Scientist: A tryptophan sits on a loop just past a strand in our target, a putative pterin-4-alpha-carbinolamine dehydratase from a Thorarchaeota archaeon. That strand and a nearby helix form much of the site.

The target sequence is: MNKAKDMLGEVEGWELHEEDEPHIEKEFKFDDFAEAMKFVNKVADLAEEEGHHPDICIHWNEVELTLWTHAIGGLHKNDFIVAAKIDEIDI

The starting 88-residue minibinder is: DNNSPALRKAKESGGIHLVEQNVDGLIRFNILDKGEIVFVADLTIKQWKALLKLLFTFSSKEEHEKAMEEFAKMSPEEFKKFLDKLIQ

Here is the predicted structure of the unmutated complex.
């Protein structure tokens, strides 16, 4: 059991992937592109405020966020802090 | 980095995907089409925010996909200058 699995319990709906570069990811689906982009814009603002940007994959109305810390090639507590704040964004 | 988790997953999917990565204070914007990277540009945060606002204006999937095709025809420098105009 590692600290990543413990911290994963403090966020909702994020998947832990330990292969290659350890990371967490979550998929968000919206009614249309406009709603998806509203969310992405809010994520971008949060990321700027926190100084930590997720990888963002956009496929029309589907957004997938990936959090990891490039400097250490894996997961850091800041990844989970940002994930928890993302969970608080009104969708 | 071409091995990022998000980029790797996008390569496995069909259709057009936009993938962003934080690279040394820049946002590396990738356009993928049918699993192949067809465009890459390293954007400042301001340029990235301008792009997000532009993307918000697209009203259909076809309009979105057409725009991505047009962006991919530009050089990275032309694309960044285009975004700079949106910032103003």

Colleague: All the structures and binding outcomes we discuss come from computational prediction, with none measured.

Scientist: Binder Leu55, in helix 2, rests on target Phe33 and Met37. Is L55A predicted to enhance affinity, harm it, or be neutral?

Colleague: Neutral, so the start remains the incumbent, our best design so far. Alanine keeps only the Phe33 contact, and binder Phe56 leaves target Ala34. The leucine's bulk seems dispensable.

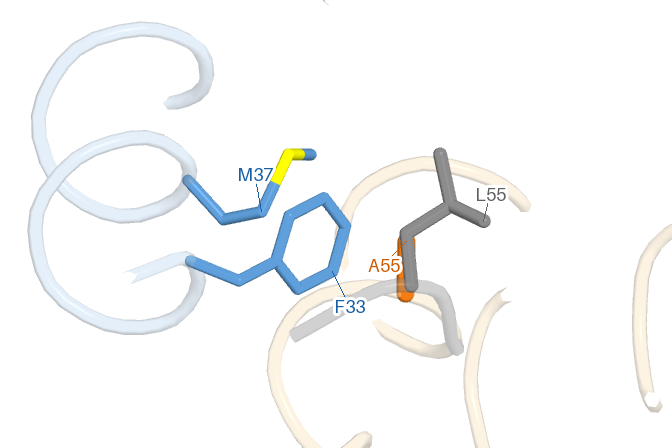
L55A beside target Phe33 and Met37, with the old side chain gray, the new one orange and target residues blue. Dashes in these pictures mark polar contacts in a single prediction; the description keeps to bonds found in a majority of the models.

Scientist: Binder Arg8, in helix 1, lies against target Asp20. How does R8K fare against the incumbent?

Colleague: About equally, by prediction. Lysine forms a salt bridge with Asp20, and binder Asp1 reaches target His70, but such polar contacts may gain little over contacts with water.

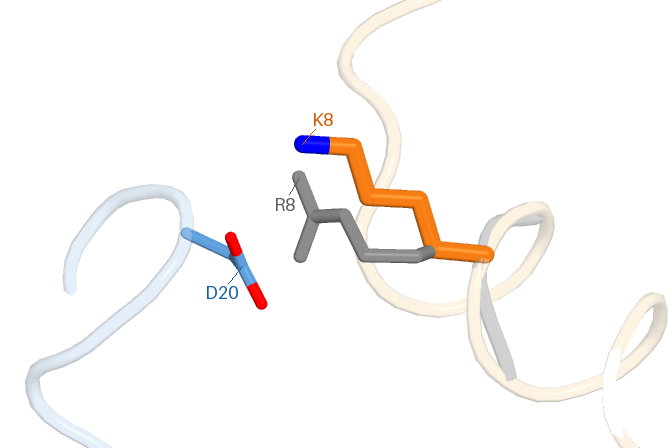
R8K with target Asp20.

Scientist: Binder Ser4, in a loop, grazes target Asp55 and Trp68. If built, would S4K beat the incumbent?

Colleague: Probably not; they're predicted to be even. Lysine leans on Trp68 while the binder's first strand rearranges its backbone hydrogen bonds, so gains and losses may cancel.

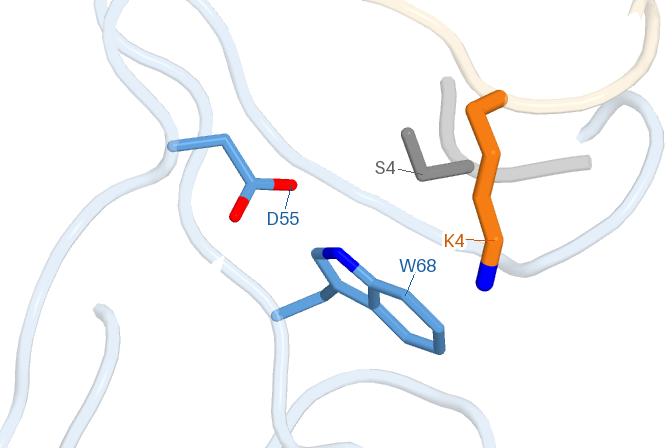
S4K with target Asp55 and Trp68.

Scientist: R8F puts a ring where the binder's arginine meets target Asp20. How would you classify its effect?

Colleague: Neutral in the prediction. Phenylalanine hardly reaches Asp20. With arginine, lysine and phenylalanine all level, this position appears to contribute little.

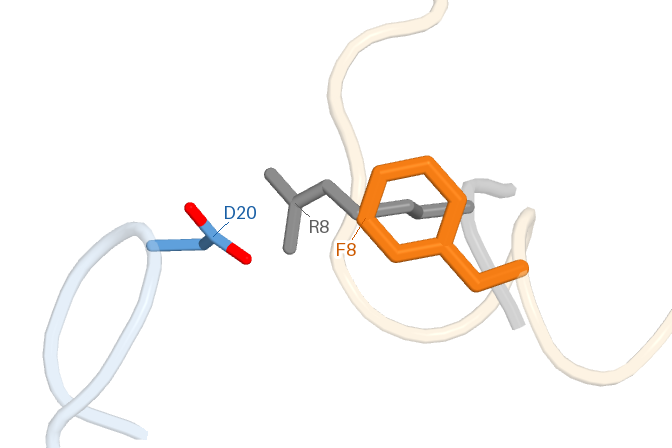
R8F with target Asp20.

Scientist: Binder Trp48, in helix 2, only brushes target Ala44. Briefly, how does W48Y compare?

Colleague: It's predicted to fare much the same. Tyrosine settles against Ala44, while binder His17 loses target Cys57 and His59. One aromatic seems to serve as well as the other.

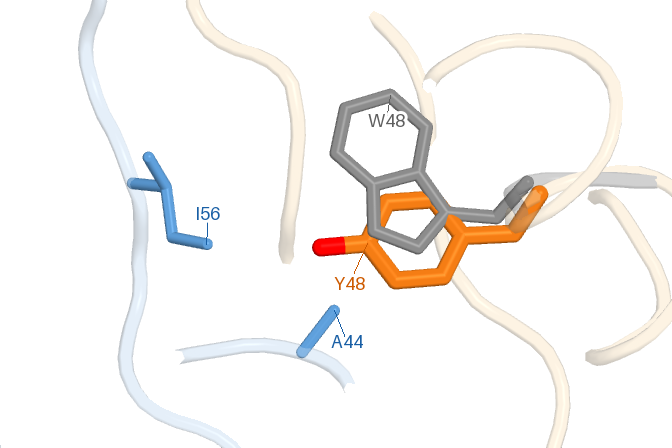
W48Y with target Ala44 and Ile56.

Scientist: Binder Leu52, in helix 2, sits against Met37, Val40 and Asn41 on the target helix. Would an L52N mutant beat the incumbent?

Colleague: Probably not; it's predicted to fall short. Asparagine keeps Met37 and hydrogen-bonds to Asn41, but loses Val40, and binder Leu18 loses its backbone bond to target Ile58. One hydrogen bond may not repay the cost of taking an amide out of water beside greasy side chains.

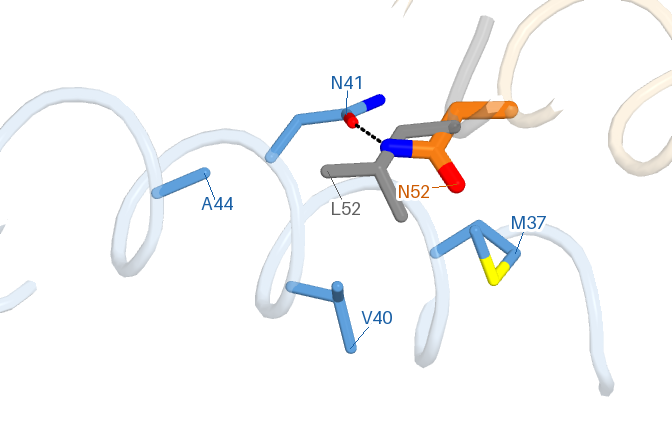
L52N with target Met37, Val40, Asn41 and Ala44.

Scientist: Binder Val19, in strand 1, touches target Cys57. Is V19I enhancing, neutral or detrimental?

Colleague: Neutral for computed affinity. Isoleucine contacts target Asp55 instead. Both side chains branch near the backbone and suit a strand, which may explain the tie.

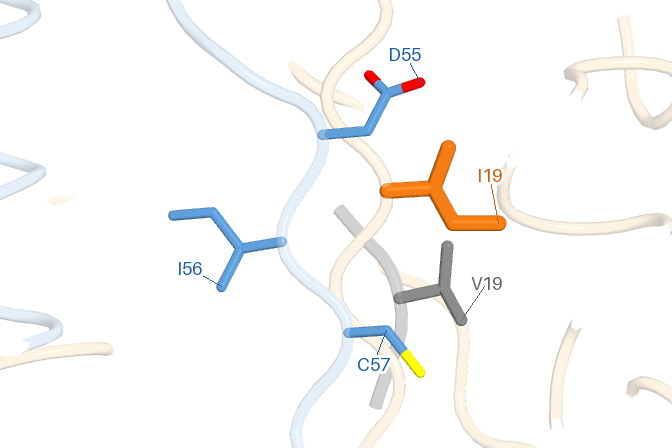
V19I with target Asp55, Ile56 and Cys57.

Scientist: L52Q replaces the binder leucine lying on target Met37, Val40 and Asn41. How does that mutant fare?

Colleague: Worse than the incumbent, by prediction. Glutamine also keeps Met37, bonds to Asn41 and loses Val40. The binder shifts on the target and its strand pairing changes, again suggesting that an amide suits this patch poorly.

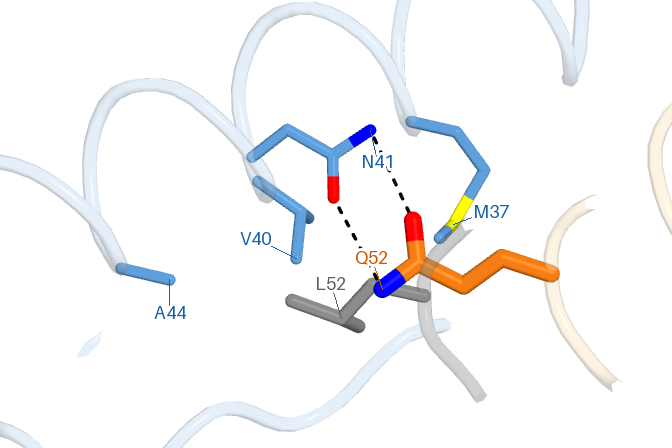
L52Q with target Met37, Val40, Asn41 and Ala44.

Scientist: L52G removes the side chain touching those same three target residues. Would it outdo the incumbent?

Colleague: Probably not; they're expected to be even. Glycine makes only faint contact with Met37 and Asn41. So the amides probably suffer from what they introduce, since losing the leucine is tolerated.

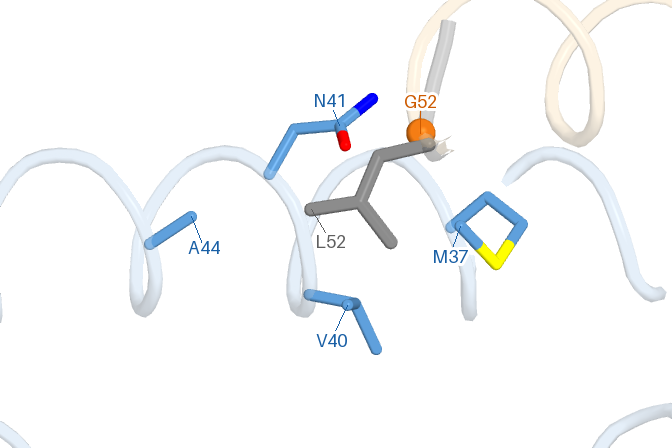
L52G with target Met37, Val40, Asn41 and Ala44.

Scientist: Binder His17, in strand 1, lies over target Cys57 and His59. How do you classify H17F?

Colleague: As neutral for predicted binding. Phenylalanine meets target Met37 and Ile58, and binder residues 16 and 17 take over backbone bonding to Ile58 from Leu18. The strand seems to find another, equally serviceable alignment.

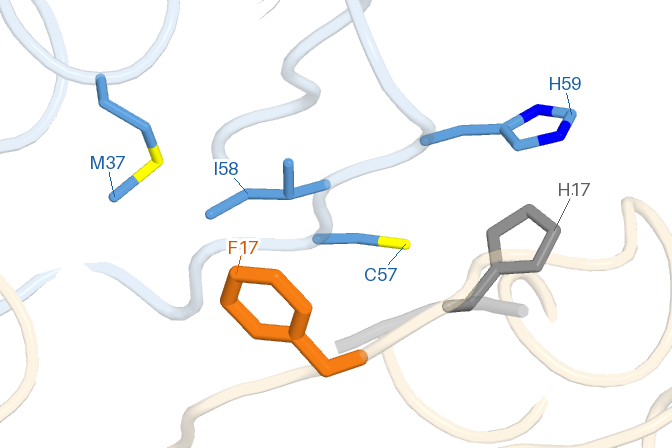
H17F with target Met37, Cys57, Ile58 and His59.

Scientist: Binder Phe56, in helix 2, covers target Ala34, Met37 and Lys38. How does F56E fare against the incumbent?

Colleague: It's predicted to fare better, and becomes the incumbent. Glutamate keeps Met37 and hydrogen-bonds to target Asn41, while binder Arg8 trades target Asp20 for a salt bridge with Glu21. With Asn41 and positively charged Lys38 nearby, this side of the target helix plausibly suits a carboxylate better than a ring.

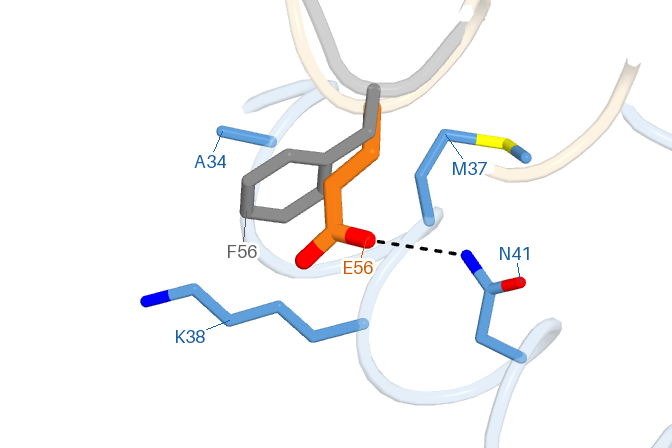
F56E with target Ala34, Met37, Lys38 and Asn41.

Scientist: Binder Glu20, in strand 1, holds target Ile56 through a backbone hydrogen bond. Built on top of F56E, would E20F beat the incumbent?

Colleague: Most likely yes, by a large predicted margin, so E20F/F56E carries forward. Phenylalanine keeps the backbone bond and adds side-chain packing against target Ile56 and Ile58. The likely benefit is that a ring shields these nonpolar isoleucines from water, a job for which a charged glutamate is poorly suited.

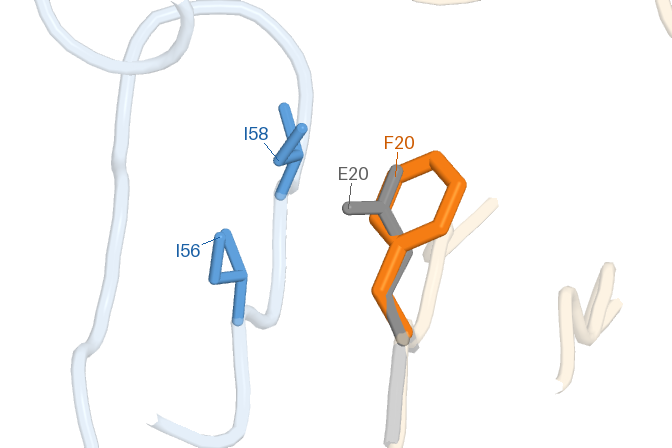
E20F with target Ile56 and Ile58.

Scientist: Binder Leu55 still contacts target Phe33 and Met37. Is L55F enhancing, neutral or detrimental?

Colleague: Neutral, as modelled. The ring keeps both partners, and binder Leu18 also reaches Phe33. Alanine ties on the starting design too, so size seems to matter little here.

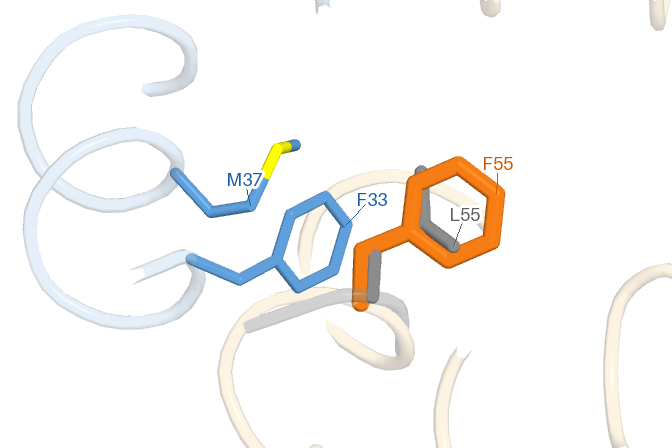
L55F with target Phe33 and Met37.

Scientist: In this incumbent, binder Trp48 rests on target Ala44 and His53. How does W48E do?

Colleague: About equally well, in the prediction. Glutamate gives up Ala44 and hydrogen-bonds to His53, while binder Asn22 loses its own bond to that histidine. It looks like an even trade, despite a new salt bridge from binder Lys49 to target Glu48.

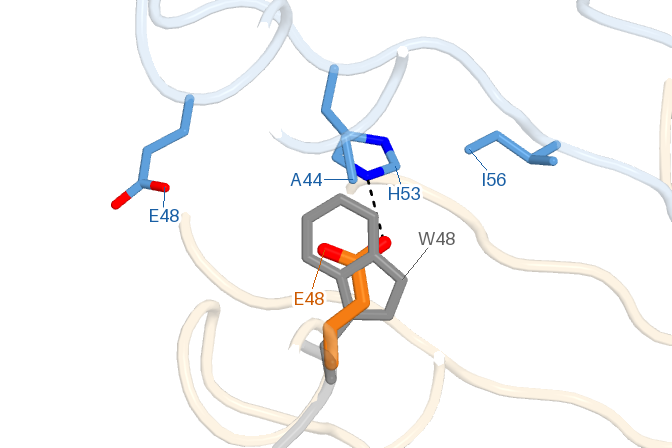
W48E with target Ala44, Glu48, His53 and Ile56.

Scientist: V19L changes the binder valine next to target Cys57. Would that mutant come out ahead?

Colleague: Probably not; the prediction has them level. Leucine touches the same cysteine. Valine, isoleucine and leucine all appear adequate here.

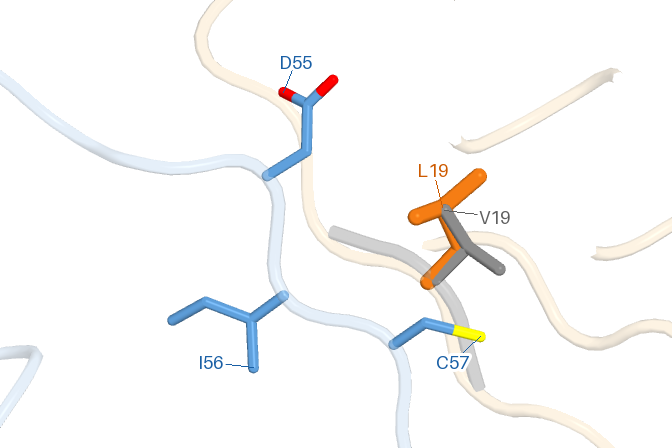
V19L with target Asp55, Ile56 and Cys57.

Scientist: Binder His64, in helix 3, meets target Phe33 and the loop tryptophan, Trp60. Which class does H64D fall into?

Colleague: Neutral for predicted affinity. Aspartate stays in touch with both aromatics, suggesting that this contact doesn't require histidine's ring.

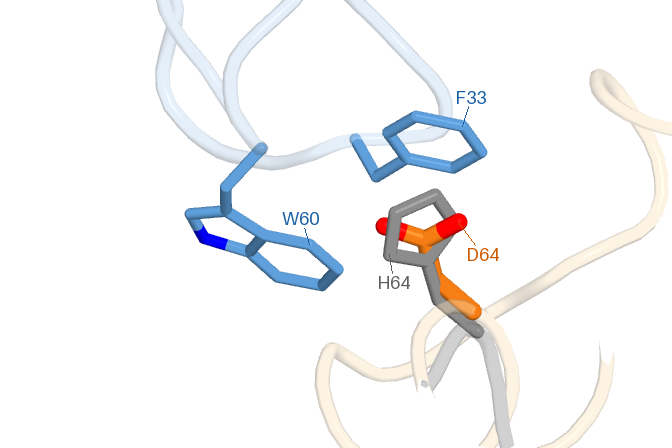
H64D with target Phe33 and Trp60.

Scientist: Binder Phe58, in the loop after helix 2, leans on target Phe33. How does F58I compare with the incumbent?

Colleague: It fares better by prediction, making E20F/F56E/F58I the incumbent. Isoleucine retains Phe33, while binder Leu18 gains contact with that ring and binder Ile27 with target His53. A smaller side chain may let its neighbours settle more closely. However, each added contact also appears in mutants that tie, so the contacts don't fully explain the gain.

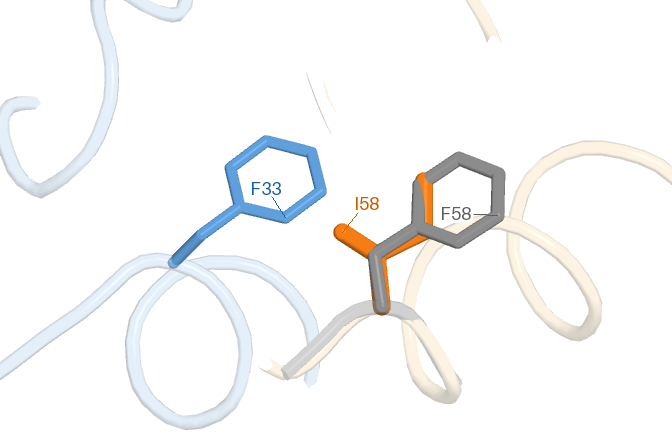
F58I with target Phe33.

Scientist: Binder Lys61, in helix 3, lies along target Trp60. Assuming K61Y were built, would it win?

Colleague: Probably not; they're computed to be even. Tyrosine rests on the same tryptophan, where lysine's hydrocarbon stem may already supply enough cover.

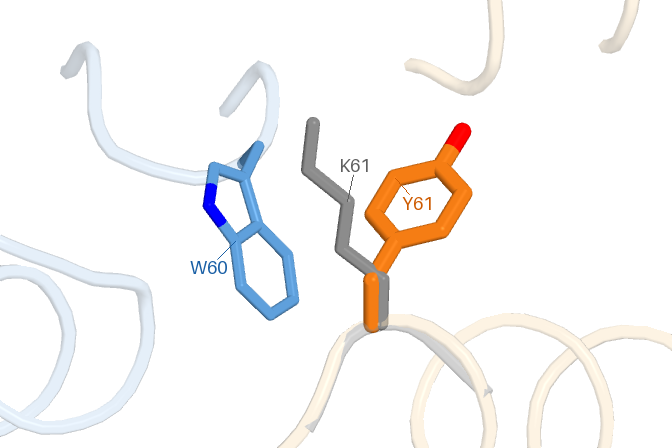
K61Y with target Trp60.

Scientist: Binder Ile16, in strand 1, just skims target Ile58 and His59. Does I16E enhance affinity, harm it, or neither?

Colleague: Neither, according to the prediction. Glutamate gains a hydrogen bond to His59 involving the backbone. The isoleucine has little contact to lose, which may be why a charge is tolerated.

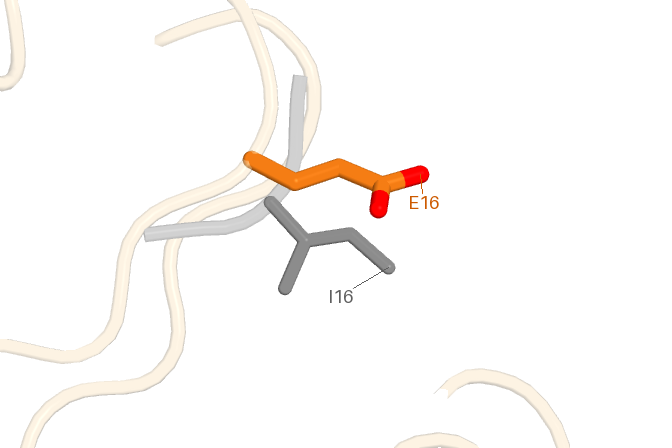
I16E, with no target residue near enough to draw.

Scientist: Which design is best overall?

Colleague: E20F/F56E/F58I, which is predicted to bind far better than the start and has a confidently modelled interface.

Its sequence is: DNNSPALRKAKESGGIHLVFQNVDGLIRFNILDKGEIVFVADLTIKQWKALLKLLETISSKEEHEKAMEEFAKMSPEEFKKFLDKLIQ

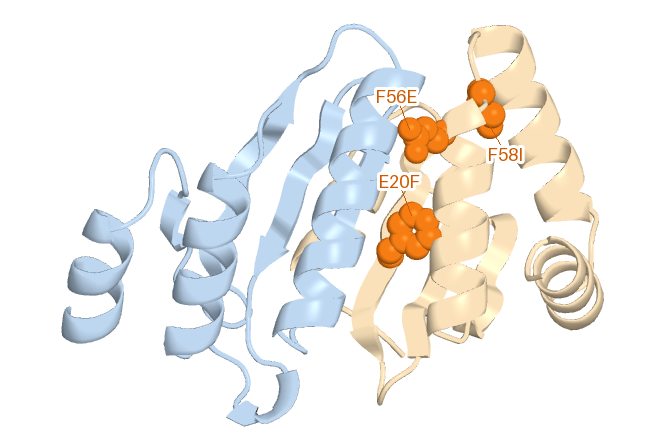
The whole final complex, with the target pale blue, the binder pale orange and the E20F/F56E/F58I side chains as orange spheres.

Scientist: What does this target want from a binder?

Colleague: The predictions favor a binder strand that pairs with the backbone of target Ile56 and Ile58, here through positions 18 and 20. Above all, they favor a nonpolar ring at binder position 20 covering those isoleucines. They also prefer glutamate at binder position 56, beside target Lys38 and Asn41, and isoleucine at binder position 58, against target Phe33.

Around these, binder positions 52 and 55 meet target Met37, and 61 and 64 meet target Trp60, though each tolerates some substitution. Binder Lys9 forms salt bridges with target Glu25 and Glu64, and binder Lys49 with target Asp45, but no mutation at either lysine tests their worth.

The predictions argue against asparagine or glutamine at binder position 52, glutamate at 20, and phenylalanine at 56 or 58. They favor matching each side chain to its own patch, since neither extra bulk nor an extra hydrogen bond reliably helps.